Client: The target is large ribosomal subunit protein bL12 from Rickettsia felis: MADLAKIEEQLSSLTLMQAAELVKMLEEKWGVSAAAPVAVAAAGAAAPAAEAAAEKTEFEIVLMAAGDKKVEVIKVVKDITGLGLIEAKKLVDEAPKPMKSNVKKAEAEEIKGKLEAAGAKVELK

My starting binder is an antibody Fv: VH: QVQLVQSGAEVKKPGSSVKVSCKASGYTYTFLQISWVRQAPGQGLEYLGYIVFETGTTNYNEKFKGRVTITADKSTSTAYMELSSLRSEDTAVYYCARLRGRIRSGDGSEVWGQGTMVTVSS VL: DVVMTQSPLSLPVTLGQPASISCRSSQSLVDDDIPTDVNWFQQRPGQSPRRLIYKTSNRDSGVPDRFSGSGSGTDFTLKISRVEAEDVGVYYCMQDSQDSWTFGQGTKLEIK

Computed backbone of the complex, before any changes:
């Protein structure tokens, strides 16, 4: 029989690193994906820090500005959106504008890198 | 994977209209541009037009002189191509396609629907 | 309107030999200093078209390296360095420089 008050006291004494290690052990033991970032935040970590540690899995790519090399940005936008030339030019001219949503982290970072290399200002949201 | 699934084959009489659907699945686009192409038996490929889902913007091949109408329903991720005043020379396989998006090679940028045979006969 | 003209329209080739298909546009495919794409498609008998080449010279995923594209301005070429039996089909060039696709007439490649 678990004494919840005693368990709470022991968990409250853990460092953030120790709490994260415990969550990993429990996930393996129970065969589940814990919502531990929230639980860790409740146990003593700020919710922003726990959410930041959990990393987002999908992003929205927003073109903020085209910069000085507009033609280069249009070429990249055309490639990543699948738009034709006329529509890609419009998107760049209408910045700030969302370009692609629900993008996995690896792809989002790649796209951001290509746009920034072309001179654009890009945010991942 | 991104897929374009088209509606089934149709047999139509001259003078009537046909509406072919093209449902996109497996991918969410902010700016999805779908093009329509047809191929008469034994003939080459012929462009009809496109639509951009986000804006509703369309572009049409002038050859069809206002007989083609392309629409989209964002809530179902479905594009539609309607061809009116059908003639026997409109007998063809109609394809929807997307040819862009080559950032990740495993995602594939080119997608074609399976084609929809439209037969116009009296 | 841009017209894309292919040559030849029929191309019988001995197995293992090279093949070359030319595509000429009726006007330059450069718009506002942004180069436009010429794409090449293969359509095997009874199948949907398949893109081989995009942006004039880039092979699409899974396309054998015996296929290559080149060209600029109004003149574009698809080359097959060594024709194989599976290459039988019709080949189309296409331009999308003005968000309006124009296909060439097609080149039927056959094994002699």
């Amino acid at each position: 029989m678990a004494d919840l008050a005693k368990i709470e006291e022991q968990l409250s004494s853990l460092t953030l690193m120790q709490a994260a290690e415990l969550v990993k052990m429990l996930e393996e033991k129970w065969g589940v994906s814990a919502a531990a970032p929230v639980a860790v935040a409740a146990a003593g970590a700020a919710a922003p820090a726990a959410e930041a540690a959990a990393e987002k899995t999908e992003f929205e790519i927003v073109l903020m500005a085209a910069g000085d090399k507009k033609v280069e940005v249009i070429k990249v936008v055309k490639d990543i959106t699948g738009l034709g030339l006329i529509e890609a030019k419009k998107l760049v001219d209408e910045a700030p504008k969302p370009m692609k949503s629900n993008v996995k982290k690896a792809e989002a970072e790649e796209i951001k890198g290509k746009l920034e290399a072309a001179g654009a200002k890009v945010e991942l949201k | 994977q991104v897929q374009l699934v088209q509606s089934g084959a149709e047999v139509k009489k001259p003078g009537s209209s046909v509406k072919v659907s093209c449902k996109a699945s497996g991918y969410t686009y902010t700016f999805l541009q779908i093009s329509w192409v047809r191929q008469a038996p034994g003939q080459g490929l012929e462009y009809l037009g496109y639509i951009v889902f986000e804006t509703g913007t369309t572009n049409y091949n002038e050859k069809f002189k206002g007989r083609v109408t392309i629409t989209a329903d964002k809530s179902t991720s479905t594009a539609y191509m309607e061809l009116s005043s059908l003639r026997s020379e409109d007998t063809a396989v109609y394809y929807c396609a997307r040819l862009r998006g080559r950032i990740r090679s495993g995602d594939g940028s080119e997608v074609w629907g399976q084609g929809t045979m439209v037969t116009v006969s009296s | 309107d841009v017209v894309m003209t292919q040559s030849p329209l029929s191309l019988p080739v001995t197995l293992g030999q090279p093949a070359s298909i030319s595509c000429r546009s009726s006007q330059s495919l450069v718009d506002d200093d942004i180069p436009t794409d010429v794409n090449w498609f293969q359509q095997r008998p009874g199948q949907s078209p398949r893109r081989l080449i995009y942006k004039t010279s880039n092979r699409d995923s899974g396309v054998p390296d015996r296929f290559s594209g080149s060209g600029s301005g109004t003149d574009f070429t698809l080359k097959i360095s060594r024709v194989e039996a599976e290459d039988v089909g019709v080949y189309y060039c296409m331009q999308d420089s003005q968000d309006s696709w124009t296909f060439g007439q097609g080149t039927k490649l056959e094994i002699k």

How does it sit on the target?

Consultant: It has no reliable predicted pose. Everything said here about structures and binding comes from computation, not measurement. I label binder residues heavy or light, numbered sequentially along each chain.

Client: Gain, loss or no change from heavy V52M with R100F?

Consultant: Essentially no predicted change, so the start remains the baseline. With or without these CDR-H2 and CDR-H3 mutations, the pose is too uncertain for comparing contacts.

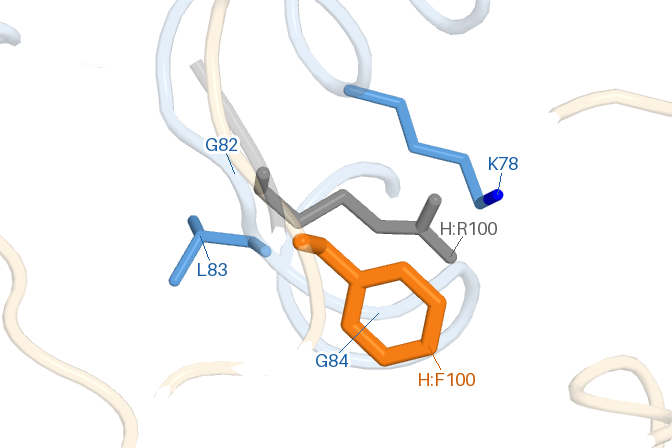
Heavy R100F with target Lys78, Gly82, Leu83 and Gly84, showing the old side chain in gray, the new in orange and the target in blue. Throughout, dashed lines are the polar contacts of just the one model drawn; the text follows the consensus of the predictions, so the two can differ.

Client: Should a candidate with light D99S bind worse than the baseline?

Consultant: Yes, slightly worse in the prediction, so we leave it. This CDR-L3 variant also lacks a settled pose, so contacts offer no explanation.

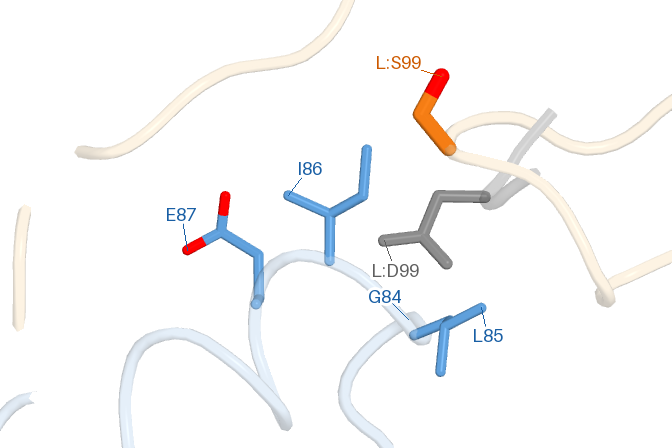
Light D99S with target Gly84, Leu85, Ile86 and Glu87.

Client: Does light D31Y strengthen the hold on the target?

Consultant: Yes, it strengthens predicted binding and becomes the baseline. There is now a credible pose, with light Tyr31 in CDR-L1 resting against target Leu85 and Ile86. An aromatic ring probably suits these hydrophobic helix residues better than a charged aspartate does.

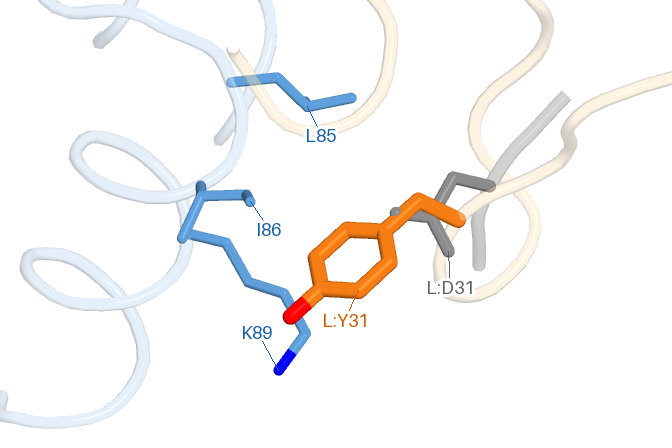
Light D31Y with target Leu85, Ile86 and Lys89, the old binder overlaid on the new pose.

Client: Is binding diminished with heavy F31Y, T55F and L99E?

Consultant: No, it is predicted to be greatly enhanced, and all three join the baseline. In CDR-H1, heavy Phe31 contacts target Thr81, Leu83 and Lys100. Tyrosine keeps the first two, adds Leu91, Pro98 and Met99, and hydrogen-bonds to the Pro98 backbone. In CDR-H2, heavy Phe55 reaches target Glu87 and Leu91, where threonine has no lasting contact. In CDR-H3, heavy Glu99 lies against target Gly82, which leucine only grazes.

The pose also shifts. Heavy Thr57 hydrogen-bonds to target Glu87, heavy Arg102 forms a salt bridge with target Asp79, and light Asp99 is no longer near the like charge of target Glu87. No single mutation can take the credit.

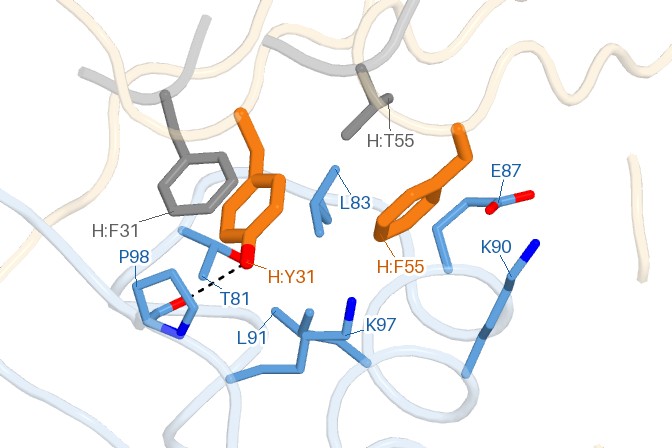
Heavy F31Y and T55F with target Thr81, Leu83, Glu87, Leu91 and Pro98.

Client: Gain, loss or no change from heavy I103V?

Consultant: No real change is predicted, so the baseline stays. Either side chain in this CDR-H3 position meets target Glu107, Glu110, Ile111 and Lys114, while its backbone hydrogen-bonds to Lys114. Isoleucine's extra carbon seems dispensable against this helix.

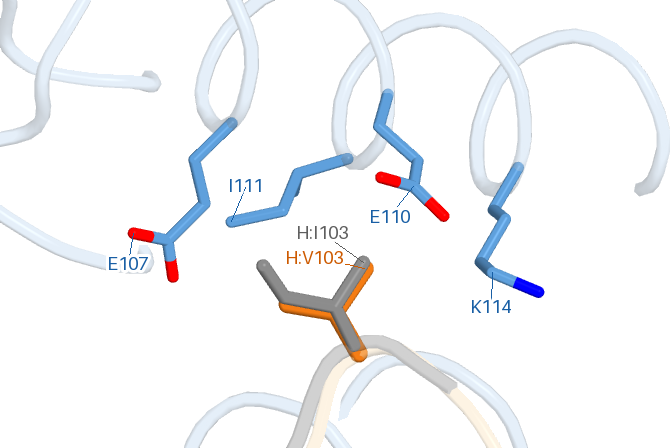
Heavy I103V with target Glu107, Glu110, Ile111 and Lys114.

Client: We are deciding what to keep, so should heavy I103V with S105E bind worse than the baseline?

Consultant: No, it is expected to bind slightly better, and both carry forward. Heavy Val103 keeps the backbone bond and most of the packing, except against target Lys114. Heavy Ser105 has no consistent contact, while glutamate there sits near target Asp79, a like charge. Since I103V alone is neutral, S105E may supply the gain, but the contacts don't explain it.

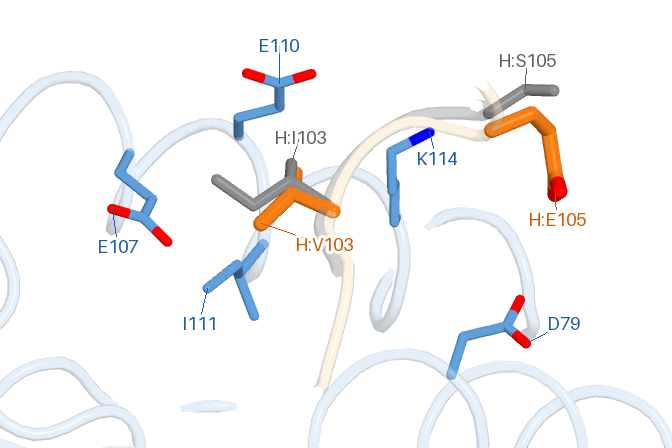
Heavy I103V and S105E with target Asp79, Glu107, Glu110, Ile111 and Lys114.

Client: Does heavy G101Q strengthen the hold?

Consultant: No, modelled binding gets weaker, so glycine stays. Heavy Gly101 in CDR-H3 skims target Asp79 through Gly82. Glutamine presses against Asp79, and heavy Arg102 loses its packing and salt bridge there. The larger side chain plausibly displaces a more useful neighbor.

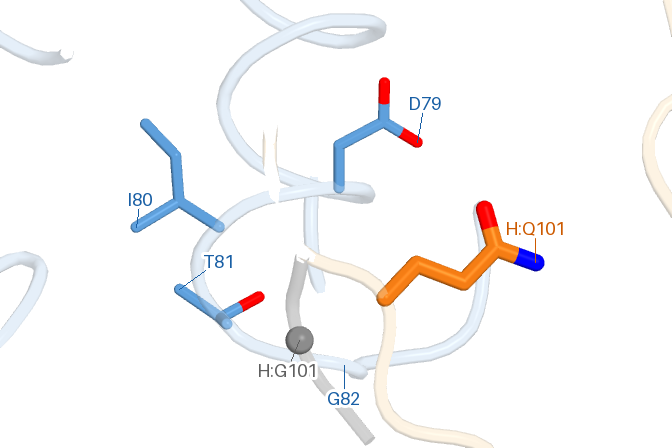
Heavy G101Q with target Asp79, Ile80, Thr81 and Gly82.

Client: Is binding diminished in the light D99G candidate?

Consultant: No, predicted binding is about the same, and the baseline stands. Light Asp99 contacts target Gly84 and Ile86 and hydrogen-bonds to the backbone of Leu85 and Ile86; glycine merely brushes Ile86. New hydrogen bonds from heavy Thr28 and Thr30 to target Asn102 and Ser101, respectively, may compensate.

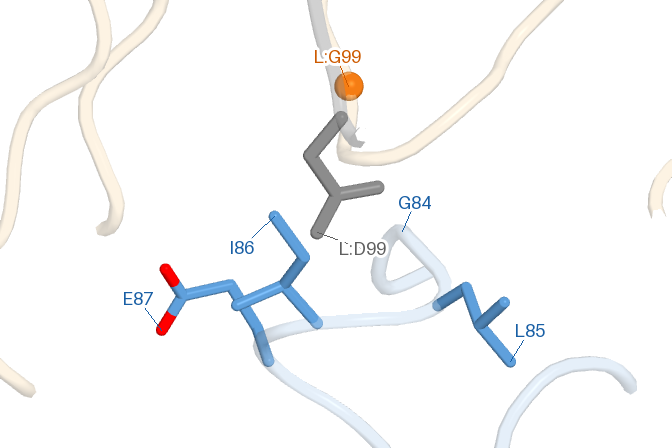
Light D99G with target Gly84, Leu85, Ile86 and Glu87.

Client: Gain, loss or no change from heavy Y31E?

Consultant: A large predicted loss, so we keep tyrosine. Heavy Tyr31 covers target Thr81, Leu83, Leu91, Pro98 and Met99 and bonds to the Pro98 backbone. Glutamate finds no stable contact, probably because this largely nonpolar patch suits a charge poorly. The pose moves, and heavy Thr30, Gln33 and Tyr50 lose hydrogen bonds too.

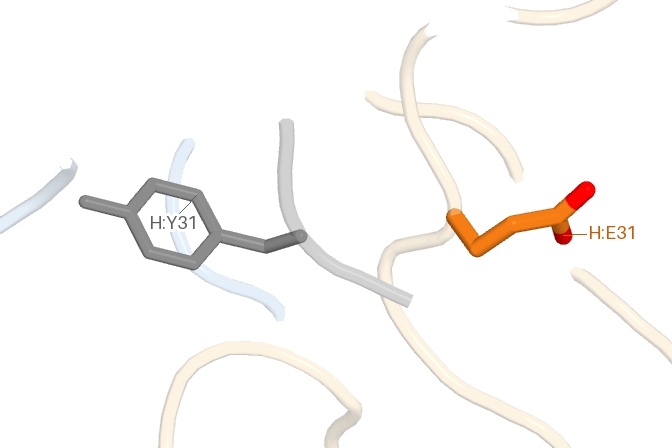
Heavy Y31E, the old binder overlaid on the new pose, with no target residue close enough to draw.

Client: Should heavy Q33L bind worse than the baseline?

Consultant: Yes, far worse by prediction, so it is set aside. Heavy Gln33 in CDR-H1 hydrogen-bonds to the backbone of target Gly84, in a loop. Leucine's side chain cannot do that, and the candidate has no dependable pose, suggesting that this bond helps position the binder.

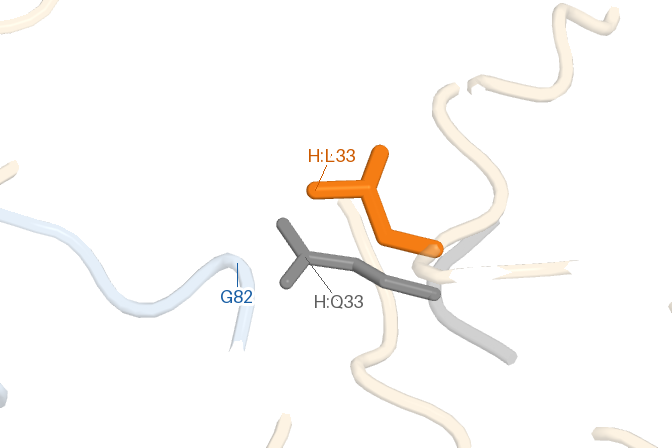
Heavy Q33L with target Gly82, the old binder overlaid on the new pose.

Client: Do heavy R102V, V103I and R104L strengthen the hold?

Consultant: No, computed binding weakens, and the baseline stays. Heavy Arg102 and Arg104 form salt bridges with target Asp79 and Glu110, respectively. Valine and leucine still touch those residues but cannot pair with their charges, while heavy Ile103 now lies against target Asp79, Ile80 and Lys114. Losing both bridges is a likely cause, despite a new one between heavy Glu99 and target Lys78, but the mutations' effects aren't separated.

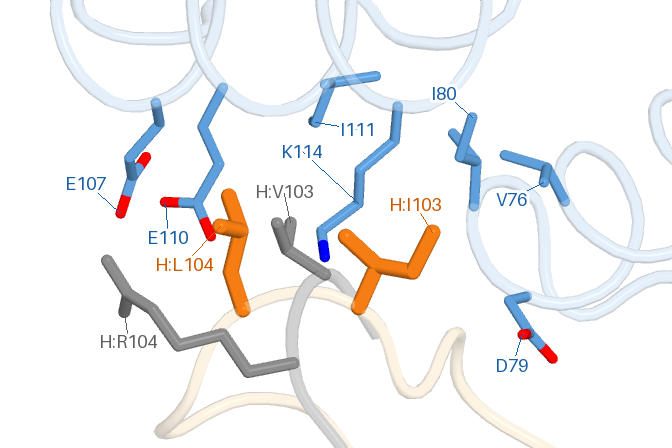
Heavy V103I and R104L with target Asp79, Ile80, Glu107, Glu110, Ile111 and Lys114.

Client: Is binding diminished with heavy R100I?

Consultant: No, predicted binding is slightly enhanced, making this the baseline. Arginine and isoleucine both only graze target Gly82. Heavy Gln33 gains packing against target Leu83, so the benefit may be indirect.

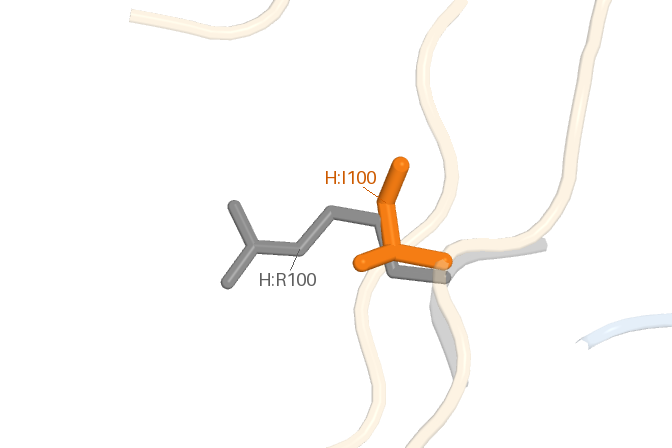
Heavy R100I, with no target residue close enough to draw.

Client: Gain, loss or no change from heavy F55Y with R102G?

Consultant: A predicted loss, so neither is kept. Heavy Phe55 sits against target Leu83, Lys90 and Leu91, whereas the more polar tyrosine makes only glancing contacts. Heavy Gly102 retains the backbone hydrogen bond with target Asp79 but lacks arginine's packing and salt bridge. Either mutation, or both, could be responsible.

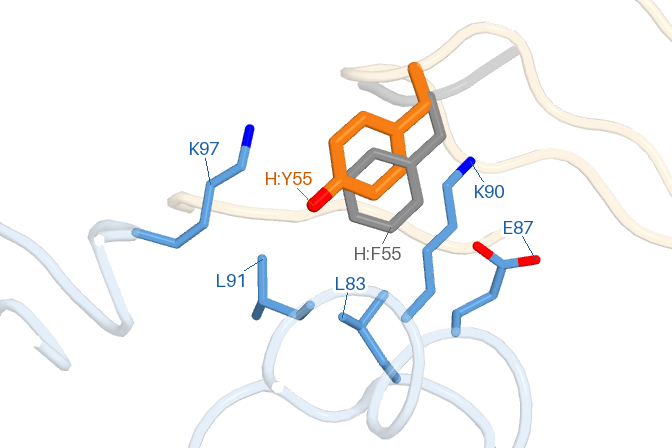
Heavy F55Y with target Leu83, Glu87, Lys90, Leu91 and Lys97.

Client: Should the candidate with heavy Q33H, G101I and V103K bind worse than the baseline?

Consultant: Yes, it is expected to bind far worse, so we drop it. In a shifted pose, heavy His33 bonds to the backbone of target Gly82, replacing glutamine's bond to Gly84. Heavy Ile101 leans on target Ile80, which glycine only skims, and heavy Lys103 loses valine's contacts with the target helix. Added bulk and charge may disturb the fit, though the blame can't be divided.

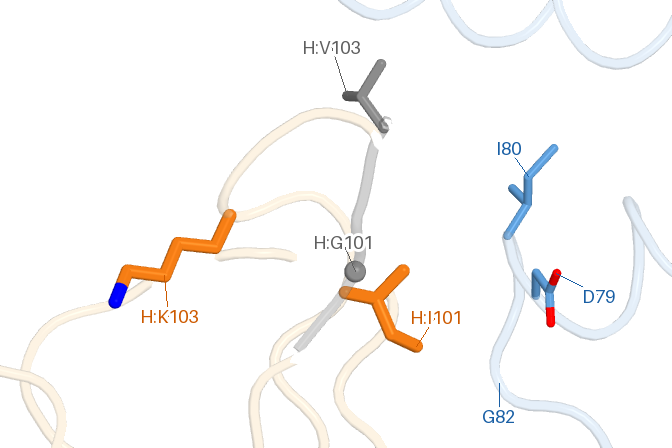
Heavy V103K and G101I with target Asp79, Ile80 and Gly82, the old binder overlaid on the new pose.

Client: Which design is best overall?

Consultant: The one carrying heavy F31Y, T55F, L99E, R100I, I103V and S105E, plus light D31Y. It has a confidently modelled interface and is predicted to bind far better than the start: VH: QVQLVQSGAEVKKPGSSVKVSCKASGYTYTYLQISWVRQAPGQGLEYLGYIVFEFGTTNYNEKFKGRVTITADKSTSTAYMELSSLRSEDTAVYYCAREIGRVREGDGSEVWGQGTMVTVSS VL: DVVMTQSPLSLPVTLGQPASISCRSSQSLVYDDIPTDVNWFQQRPGQSPRRLIYKTSNRDSGVPDRFSGSGSGTDFTLKISRVEAEDVGVYYCMQDSQDSWTFGQGTKLEIK

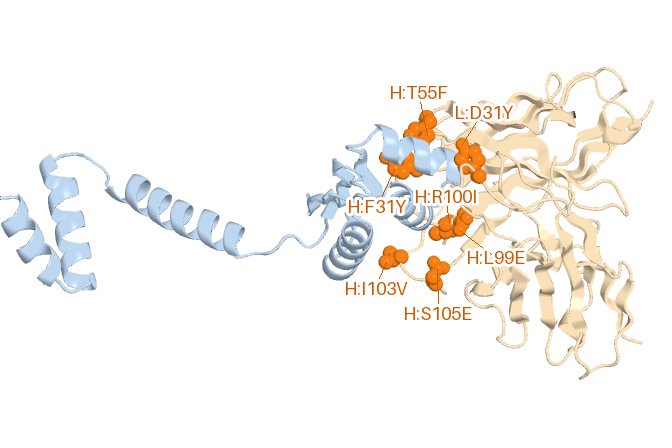
The whole final complex, with the target pale blue, the binder pale orange and side chains that differ from the start as orange spheres.

Client: What does this target want from a binder?

Consultant: The predictions favor aromatic rings on its hydrophobic patches: light Tyr31 on target Leu85 and Ile86, and heavy Tyr31 and Phe55 around target Leu83 and Leu91. They favor hydrogen bonds to the target backbone, from heavy Tyr31 to Pro98 and heavy Gln33 to Gly84. In CDR-H3, they favor arginines at heavy 102 and 104 facing target Asp79 and Glu110, valine or isoleucine at heavy 103 against the helix, and glycine at heavy 101.

They argue against a negative charge at heavy 31, leucine at heavy 33, bulk at heavy 101 and giving up the arginine salt bridges, although the evidence for those arginines and for heavy Phe55 comes only from combined mutations.